The target is the protein/nucleic acid deglycase DJ-1 from Anaeramoeba flamelloides.

Target sequence: MSKKAFILLAEGFEDVEAMTPLDVLNRAGVDVKTVSITESYEVVSTSKMTYKTHLLLKDVLEEEIQLLVLPGGMPGTTNIAASEMCVDYIKAIHKKGILIAAICAAPGYVLAEACGLLKGVKACGYPGTEVKIKENGGIPLEEPVVVDKNFITSRSPGTAMIFAYTIVKEFVSEEKAKELKGGMLMNF

Starting minibinder sequence: DAFDLLDEVDEDDLTEEERDALYLLDQMRAYYQDSDNEKAKRLAQRYIAEFYREAQARAAEERRRQ

Computed backbone of the complex, before any changes:
């Protein structure tokens, strides 16, 4: 049976950071769905593209998943952090020990500050936002991707591919990750 | 208005890391400046104000050491 994953999409999400893990996880055989945090299936990205998501978060709060992915983007990250429903959902997912992957501004502003989940956790994020990791008890590292405890964190659209690779490695297998790295000509 | 603080930044005084963060904060300002989502707008304003204060303090400390 396929493992199930959600990618949360807020207004102003970063296209590359969301679509890269969506594409790579699909190739890995993961049952991955995009999930709007709003009342609408239509979500506008930072590139001003309108995406129709698979689901609405309000409709699937009780659905079992094994991976949650938080893309970055401004204002996408701020819209997640300001949503009581999203913050409560992320905390509930963490309490279940479910793997959480976050990129760019999301590790600092969402996981560390809004949710308080990175205490004692090694993590990274977009340069200049990593201060939020440290201020909230986390351990910021200057690495393109960091795996620690049940968290995978990464830095930017430019690290989105290694972020997705690492998610597949941790969530599916190292063998599948290497297969995709070769097949997609990942450059790292 | 905290959004206006981004206009007070001298980019030549910023580190490369701070210039990268400024890029994201500018995108945030562009979106929220006229937004009716007051909670998210206030959060965005707080992030900008914190960035400004920290960048000012770092730059002032560096000038003191020269």
């Amino acid at each position: 049976m396929s493992k199930k994953a959600f990618i949360l999409l807020a207004e102003g999400f970063e296209d590359v950071e969301a679509m890269t893990p969506l594409d790579v996880l699909n190739r890995a055989g993961v049952d991955v769905k995009t999930v709007s945090i709003t009342e609408s299936y239509e979500v506008v990205s930072t590139s001003k593209m309108t995406y129709k998501t698979h689901l609405l978060l309000k409709d699937v709060l009780e659905e079992e998943i094994q991976l949650l992915v938080l893309p970055g983007g401004m204002p996408g990250t701020t819209n997640i952090a300001a949503s009581e429903m999203c913050v409560d959902y992320i905390k509930a997912i963490h309490k279940k020990g479910i793997l959480i992957a976050a990129i760019c501004a999301a590790p600092g502003y969402v996981l560390a500050e809004a949710c308080g989940l990175l205490k004692g956790v090694k993590a990274c994020g977009y340069p200049g936002t990593e201060v939020k990791i440290k201020e909230n008890g986390g351990i910021p590292l200057e690495e393109p991707v960091v795996v620690d405890k049940n968290f995978i964190t990464s830095r930017s659209p430019g690290t989105a591919m290694i972020f997705a690779y690492t998610i597949v490695k941790e969530f599916v297998s190292e063998e599948k990750a290497k297969e995709l790295k070769g097949g997609m000509l990942m450059n790292f | 208005d905290a959004f206006d603080l981004l206009d007070e930044v001298d980019e030549d005084d910023l580190t490369e890391e701070e210039r990268d963060a400024l890029y994201l904060l500018d995108q945030m300002r562009a979106y929220y400046q006229d937004s009716d989502n007051e909670k998210a707008k206030r959060l965005a304003q707080r992030y900008i104000a914190e960035f400004y204060r920290e960048a000012q303090a770092r730059a002032a400390e560096e000038r003191r050491r020269q």

Every structure and binding outcome here is predicted by computation, and none is measured.

After R46Y and E54V, how well does this binder bind? Less well, by prediction, than the starting design, which remains our reference. On the binder's third helix, Arg46 forms a salt bridge with the target's Glu113, while Glu54 sits near the like charge of the target's Glu135. The new design cannot be placed reliably on the target. Losing the bridge may cost more than easing the repulsion gains, though the two effects are not separated.

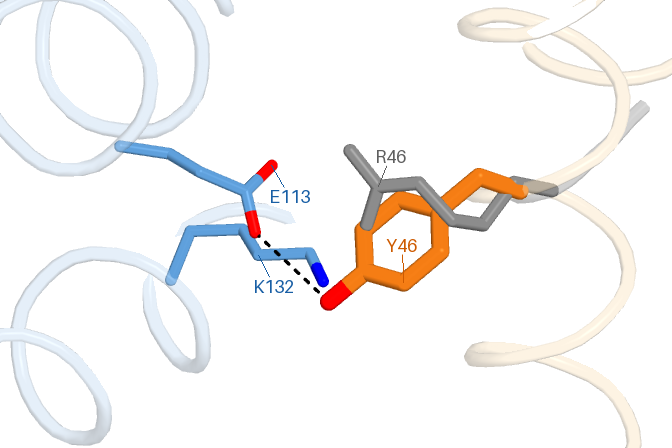
R46Y beside target Glu113 and Lys132, with the old side chain gray, the new one orange and the target's residues blue. The close-ups each come from a single predicted structure, whose polar contacts are dashed; the text counts only contacts that most of the models share.

If the binder carried A40F and E50A, would its binding get stronger? No, it is predicted to weaken. The binder's Ala40 only grazes target Thr78, Asn79 and Ala82, and its Glu50 pairs with target Lys132. With both changed, the binding geometry becomes uncertain. A phenyl ring may crowd the first site, and alanine cannot supply a charge at the second.

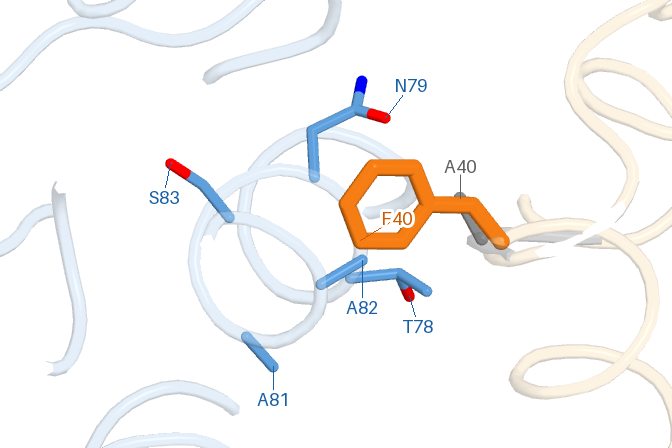
A40F near target Thr78, Asn79 and Ala82, with the variant laid onto the reference pose.

What does K39M do to the interaction with the target? It loosens the predicted interaction. Lys39, on the binder's third helix, rests against target Ala82 and hydrogen-bonds to its backbone. Methionine is similarly long but lacks the charged amino group, and no convincing complex emerges, which suggests that the polar tip matters.

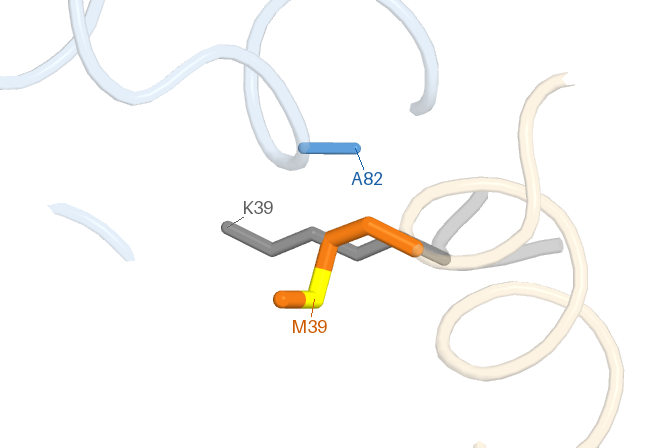
K39M next to target Ala82.

How well does the binder hold on after A21S and Y47D? About as well as before, the prediction says, so neither is kept. The binder's Ala21 lies against target Gly128, which serine merely brushes. Its Tyr47 packs against target Tyr109 and hydrogen-bonds to Glu113; aspartate instead hydrogen-bonds to Tyr109 and forms a salt bridge with target Lys132. Those gains may offset the lost ring and the new negative charge beside Glu113.

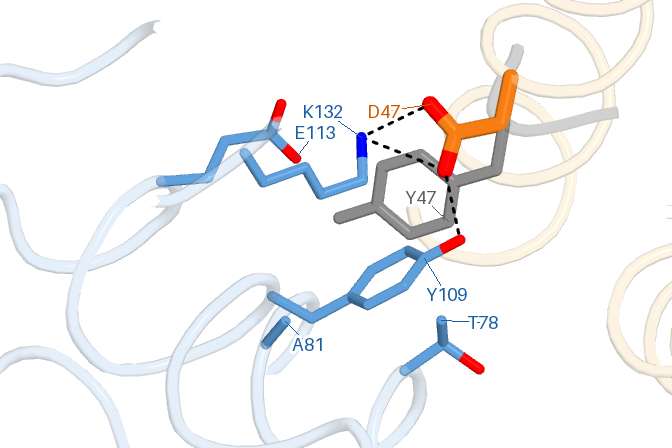
Y47D among target Tyr109, Glu113 and Lys132.

Would E50W make binding stronger? No, weaker binding is expected. The binder's Glu50 bridges to target Lys132 despite the nearby negative charge of target Glu113, and with tryptophan the binder finds no dependable placement. Both this mutation and the earlier alanine remove the acid, so the bridge seems worth keeping, although bulk may also hurt here.

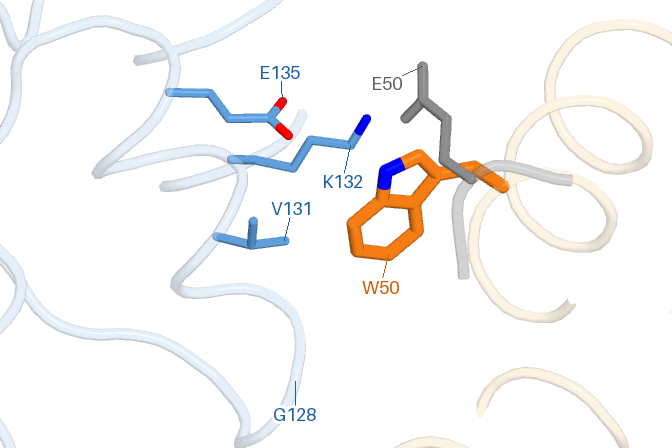
E50W near target Val131, Lys132 and Glu135.

What happens to the interaction with L43T? It is predicted to tighten, and this design becomes the reference. Leu43, on the binder's third helix, packs against target Thr78, Ala81 and Ala82, whereas threonine only skims Thr78 and Ala82. The binder shifts: its Tyr31 gains hydrogen bonds to target Glu11 and the Gly12 backbone, and its Met28 reaches target Pro75, while its Tyr32 loses a bond to that proline's backbone. The benefit plausibly comes from this repositioning.

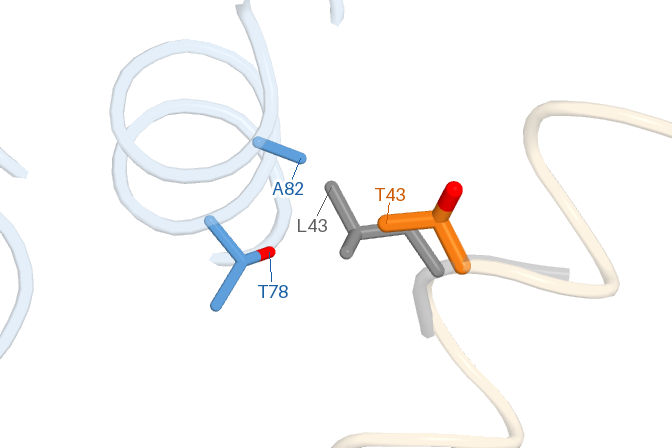
L43T beside target Thr78 and Ala82, with the old binder laid onto the new pose.

With L24F and M28V added, how well does it bind? Less well than the new reference, by prediction. On the binder's second helix, Leu24 contacts target Met74 and Tyr126, and Met28 covers target Met74, Pro75 and Thr78. Both replacements are hydrophobic, yet the design has no trustworthy docking position, so shape probably counts on this patch too.

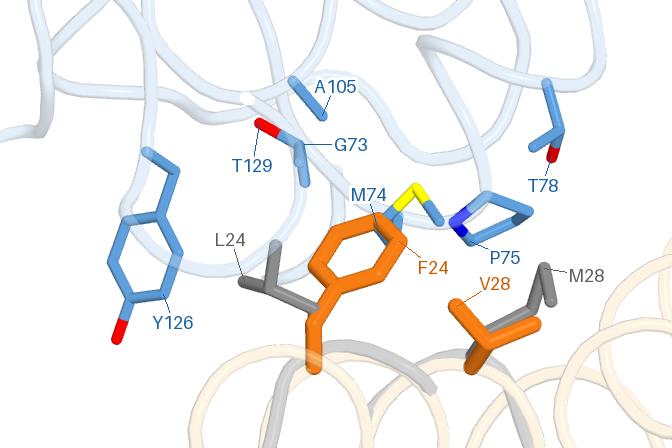
L24F and M28V near target Met74, Pro75 and Tyr126, with the variant laid onto the reference pose.

If the binder carried D20E and L25K, would it bind more strongly? No, predicted binding falls sharply, leaving the complex ill defined. The binder's Asp20 lies against target Tyr126 and Pro127, and its Leu25 lightly touches target Met74 and Tyr109. A longer acid may fit poorly, or lysine may bring a charge too near a hydrophobic surface.

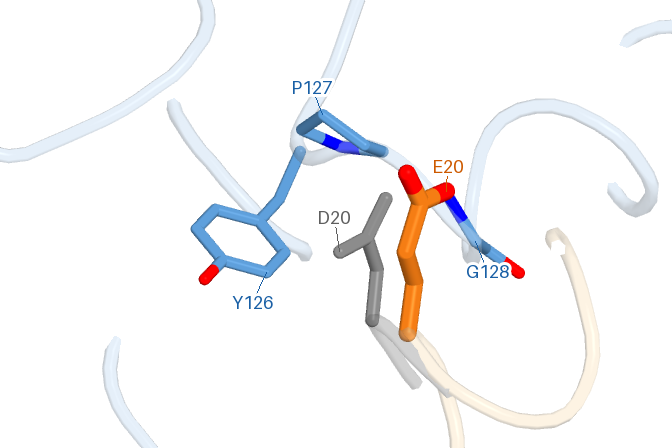
D20E beside target Tyr126, Pro127 and Gly128.

What do L24F and Y31L do to the interaction? They loosen it in the model. Binder Phe24 keeps target Met74 and trades Tyr126 for Ala105, Tyr109 and Thr129. Binder Tyr31 has hydrogen bonds involving target Glu11, Gly12, Val44 and Lys48, whereas leucine, in a shifted pose, simply leans on target Met74 and Pro75. The lost polar network may be responsible, but L24F now appears in two weakened designs.

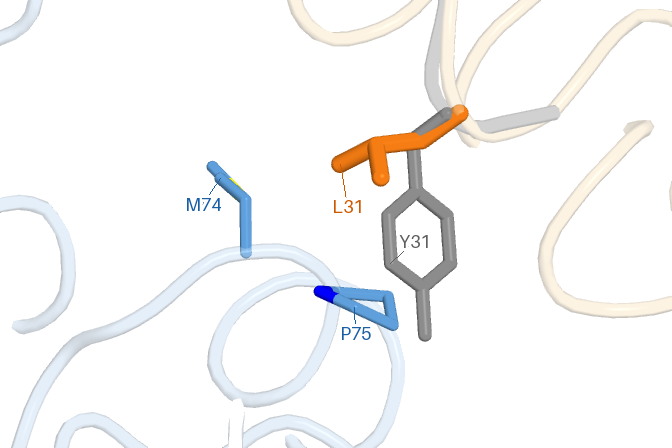
Y31L beside target Met74 and Pro75, with the old binder laid onto the new pose.

And how well does it bind after L24N and Y31W? Far less well, the prediction says, and without a settled orientation. Asparagine puts a polar amide where the binder's Leu24 meets target Met74 and Tyr126. Tryptophan keeps binder position 31 aromatic but lacks tyrosine's hydroxyl and needs more room near target Glu11. Either could do the damage.

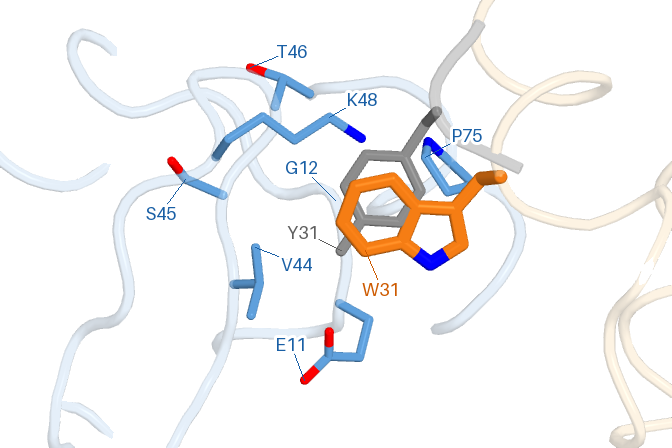
Y31W among target Glu11, Gly12, Val44, Lys48 and Pro75.

Would Y32F strengthen binding? No, it is expected to weaken it greatly. Tyr32, on the binder's second helix, rests on target Pro75 and hydrogen-bonds to Asn79. Phenylalanine removes only the hydroxyl, yet the binder can no longer be positioned with confidence. Because nothing else is mutated, we can reasonably infer that this hydroxyl is an anchor.

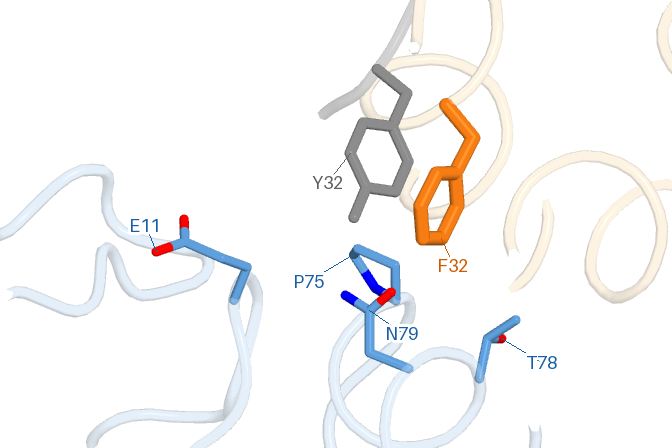
Y32F near target Pro75, Thr78 and Asn79.

What is the effect of E17N and L24T on the interaction? A severe predicted loosening, with no clear bound arrangement. The binder's Glu17 only grazes target Pro127 and Gly128, while its Leu24 packs against target Met74 and Tyr126. Suspicion falls on the shorter, more polar threonine, since every design that replaces Leu24 suffers, though always alongside another mutation.

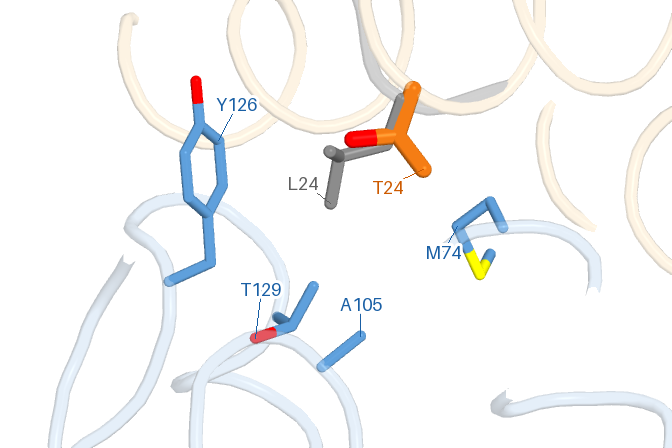
L24T near target Met74 and Tyr126, with the variant laid onto the reference pose.

After D20H and E54R, how well does the binder bind? Far better, by prediction, and both join L43T in the reference. Binder His20 contacts target Tyr126 and Pro127, as the aspartate does, perhaps fitting ring against ring. Binder Glu54 has no steady partner, but arginine reaches target Val131 and forms a salt bridge with Glu135, despite nearby Lys132. The binder's Arg46 also regains target Glu113, while its Tyr31 loses its bonds to target Glu11 and Gly12. Charge matching is an attractive explanation, but neither mutation is tested alone.

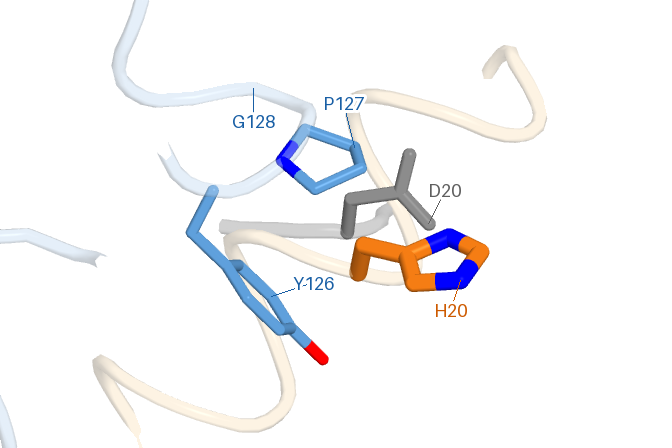
D20H beside target Tyr126, Pro127 and Gly128.

If it also carried A21L and T43L, would binding get stronger? Yes, it is predicted to, and this design becomes the reference. Binder Leu21 lies against target Gly128, just as alanine does. Restoring binder Leu43 extends contact from target Thr78 alone to Ala81 and Ala82 as well. Since threonine wins the earlier comparison, either the preference at 43 depends on the surrounding design or Leu21 outweighs a cost there.

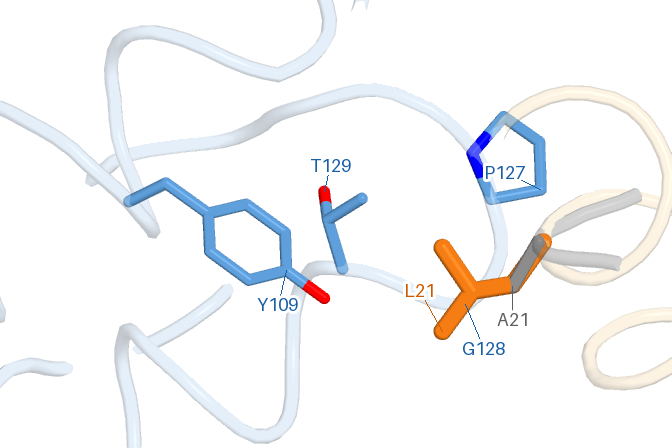
A21L near target Pro127, Gly128 and Thr129.

What do Y23R and L43W do to the interaction? They loosen it markedly in the model. Binder Tyr23 brushes target Tyr126, and arginine finds no lasting contact. Binder Trp43 keeps target Ala82 and hydrogen-bonds to the Thr78 backbone, but loses leucine's packing against Thr78 and Ala81. The binder's Tyr32 and Lys39 also lose bonds to the target backbone, suggesting that the large ring disturbs neighbouring anchors.

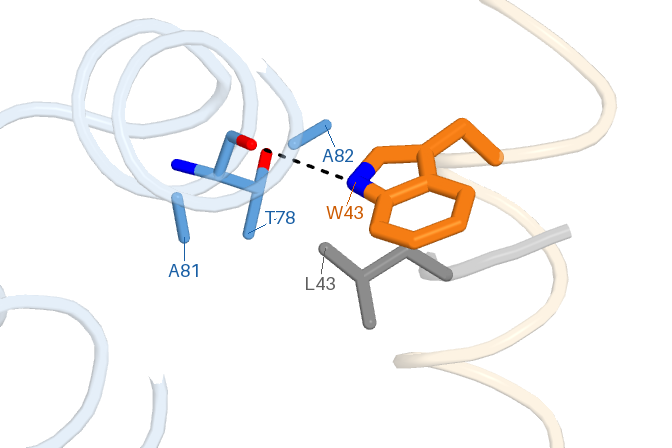
L43W against target Thr78, Ala81 and Ala82.

How well does the binder bind with K39R? About as well as before, by prediction, so lysine stays. Both side chains touch target Ala82, hydrogen-bond to its backbone and form a salt bridge with target Glu84, against which arginine also packs. Set beside the methionine result, this points to a need for a positive hydrogen-bond donor.

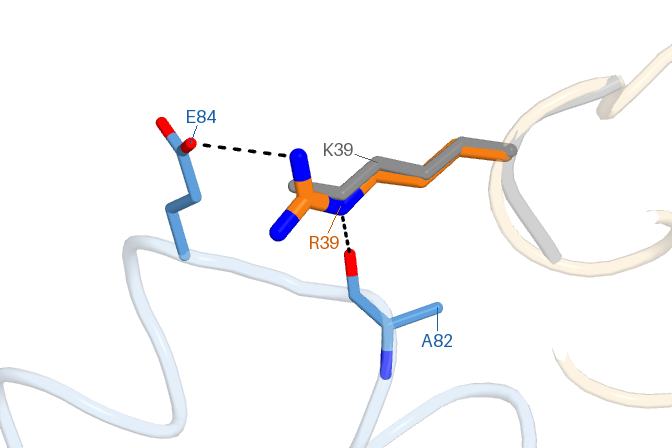
K39R beside target Ala82 and Glu84.

Would L25W and Y32R give stronger binding? No, much weaker binding is expected. Binder Leu25 hardly reaches target Met74, while tryptophan packs against both Met74 and Tyr109. Binder Arg32, however, holds no steady contact, giving up tyrosine's hydrogen bonds to target Pro75 and Asn79 and its packing against Thr78. Given Y32F, that loss is the likelier cause.

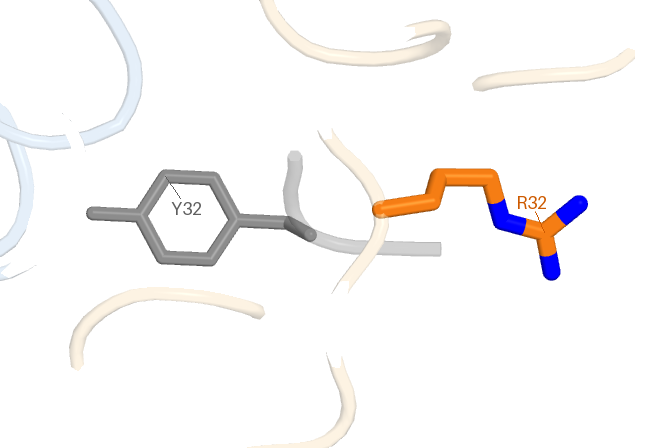
Y32R, with the old binder laid onto the new pose and no target residue close enough to draw.

What does E50D do to the interaction? Nothing notable; it is predicted to hold, and the reference keeps glutamate. The shorter acid still bridges to target Lys132 and still sits near target Glu113. Charge appears to matter more than length at this binder position.

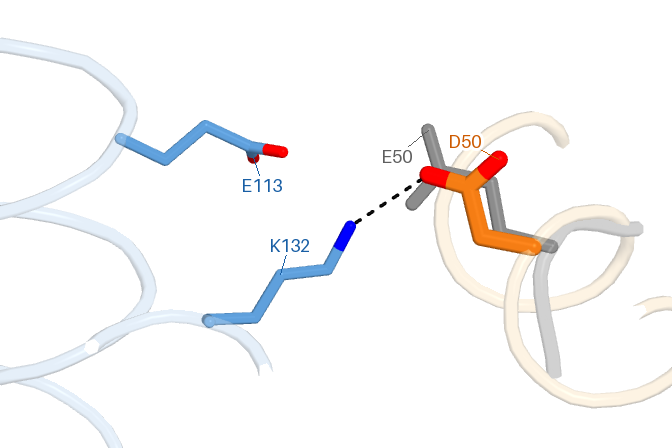
E50D beside target Glu113 and Lys132.

The best design overall carries D20H, A21L and E54R, with position 43 back at leucine. Its interface is confidently modelled, and it is predicted to bind far better than the start.

Final sequence: DAFDLLDEVDEDDLTEEERHLLYLLDQMRAYYQDSDNEKAKRLAQRYIAEFYRRAQARAAEERRRQ

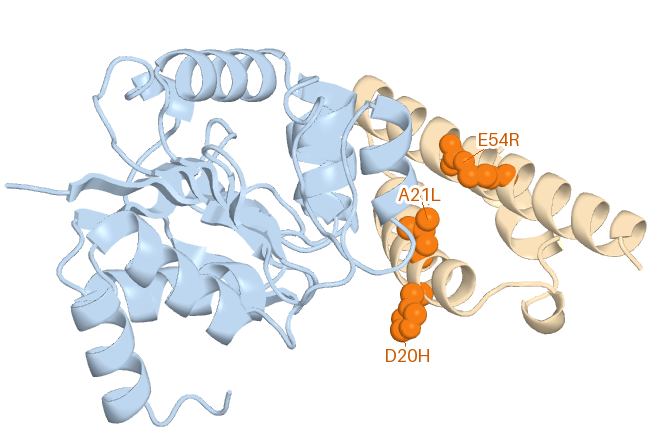
The whole final complex, with the target pale blue, the binder pale orange and the side chains changed by D20H, A21L and E54R as orange spheres.

So what does this target want from a binder? On the binder's second helix, the predictions favor tyrosine at 32, with its hydroxyl near target Asn79, and hydrophobic Leu24 and Met28 over target Met74, with Tyr31 beside target Pro75. They also favor His20 and Leu21 along the target loop from Tyr126 to Gly128, though each arrives with a partner mutation.

On the binder's third helix, they favor charges that complement the target's: lysine or arginine at 39 for Ala82 and Glu84, arginine at 46 for Glu113, either acid at 50 for Lys132, and arginine at 54 for Glu135. Binder position 43 suits leucine or threonine, and 47 appears to tolerate aspartate as well as tyrosine.

The predictions argue most directly against removing the hydroxyl at 32 or putting hydrophobic residues in place of the charges at 39 and 50. Paired mutations add caution about replacing the binder's Leu24 or Tyr31, and about bulky aromatics at 40 or 43, where the binder lies close against the target's helix.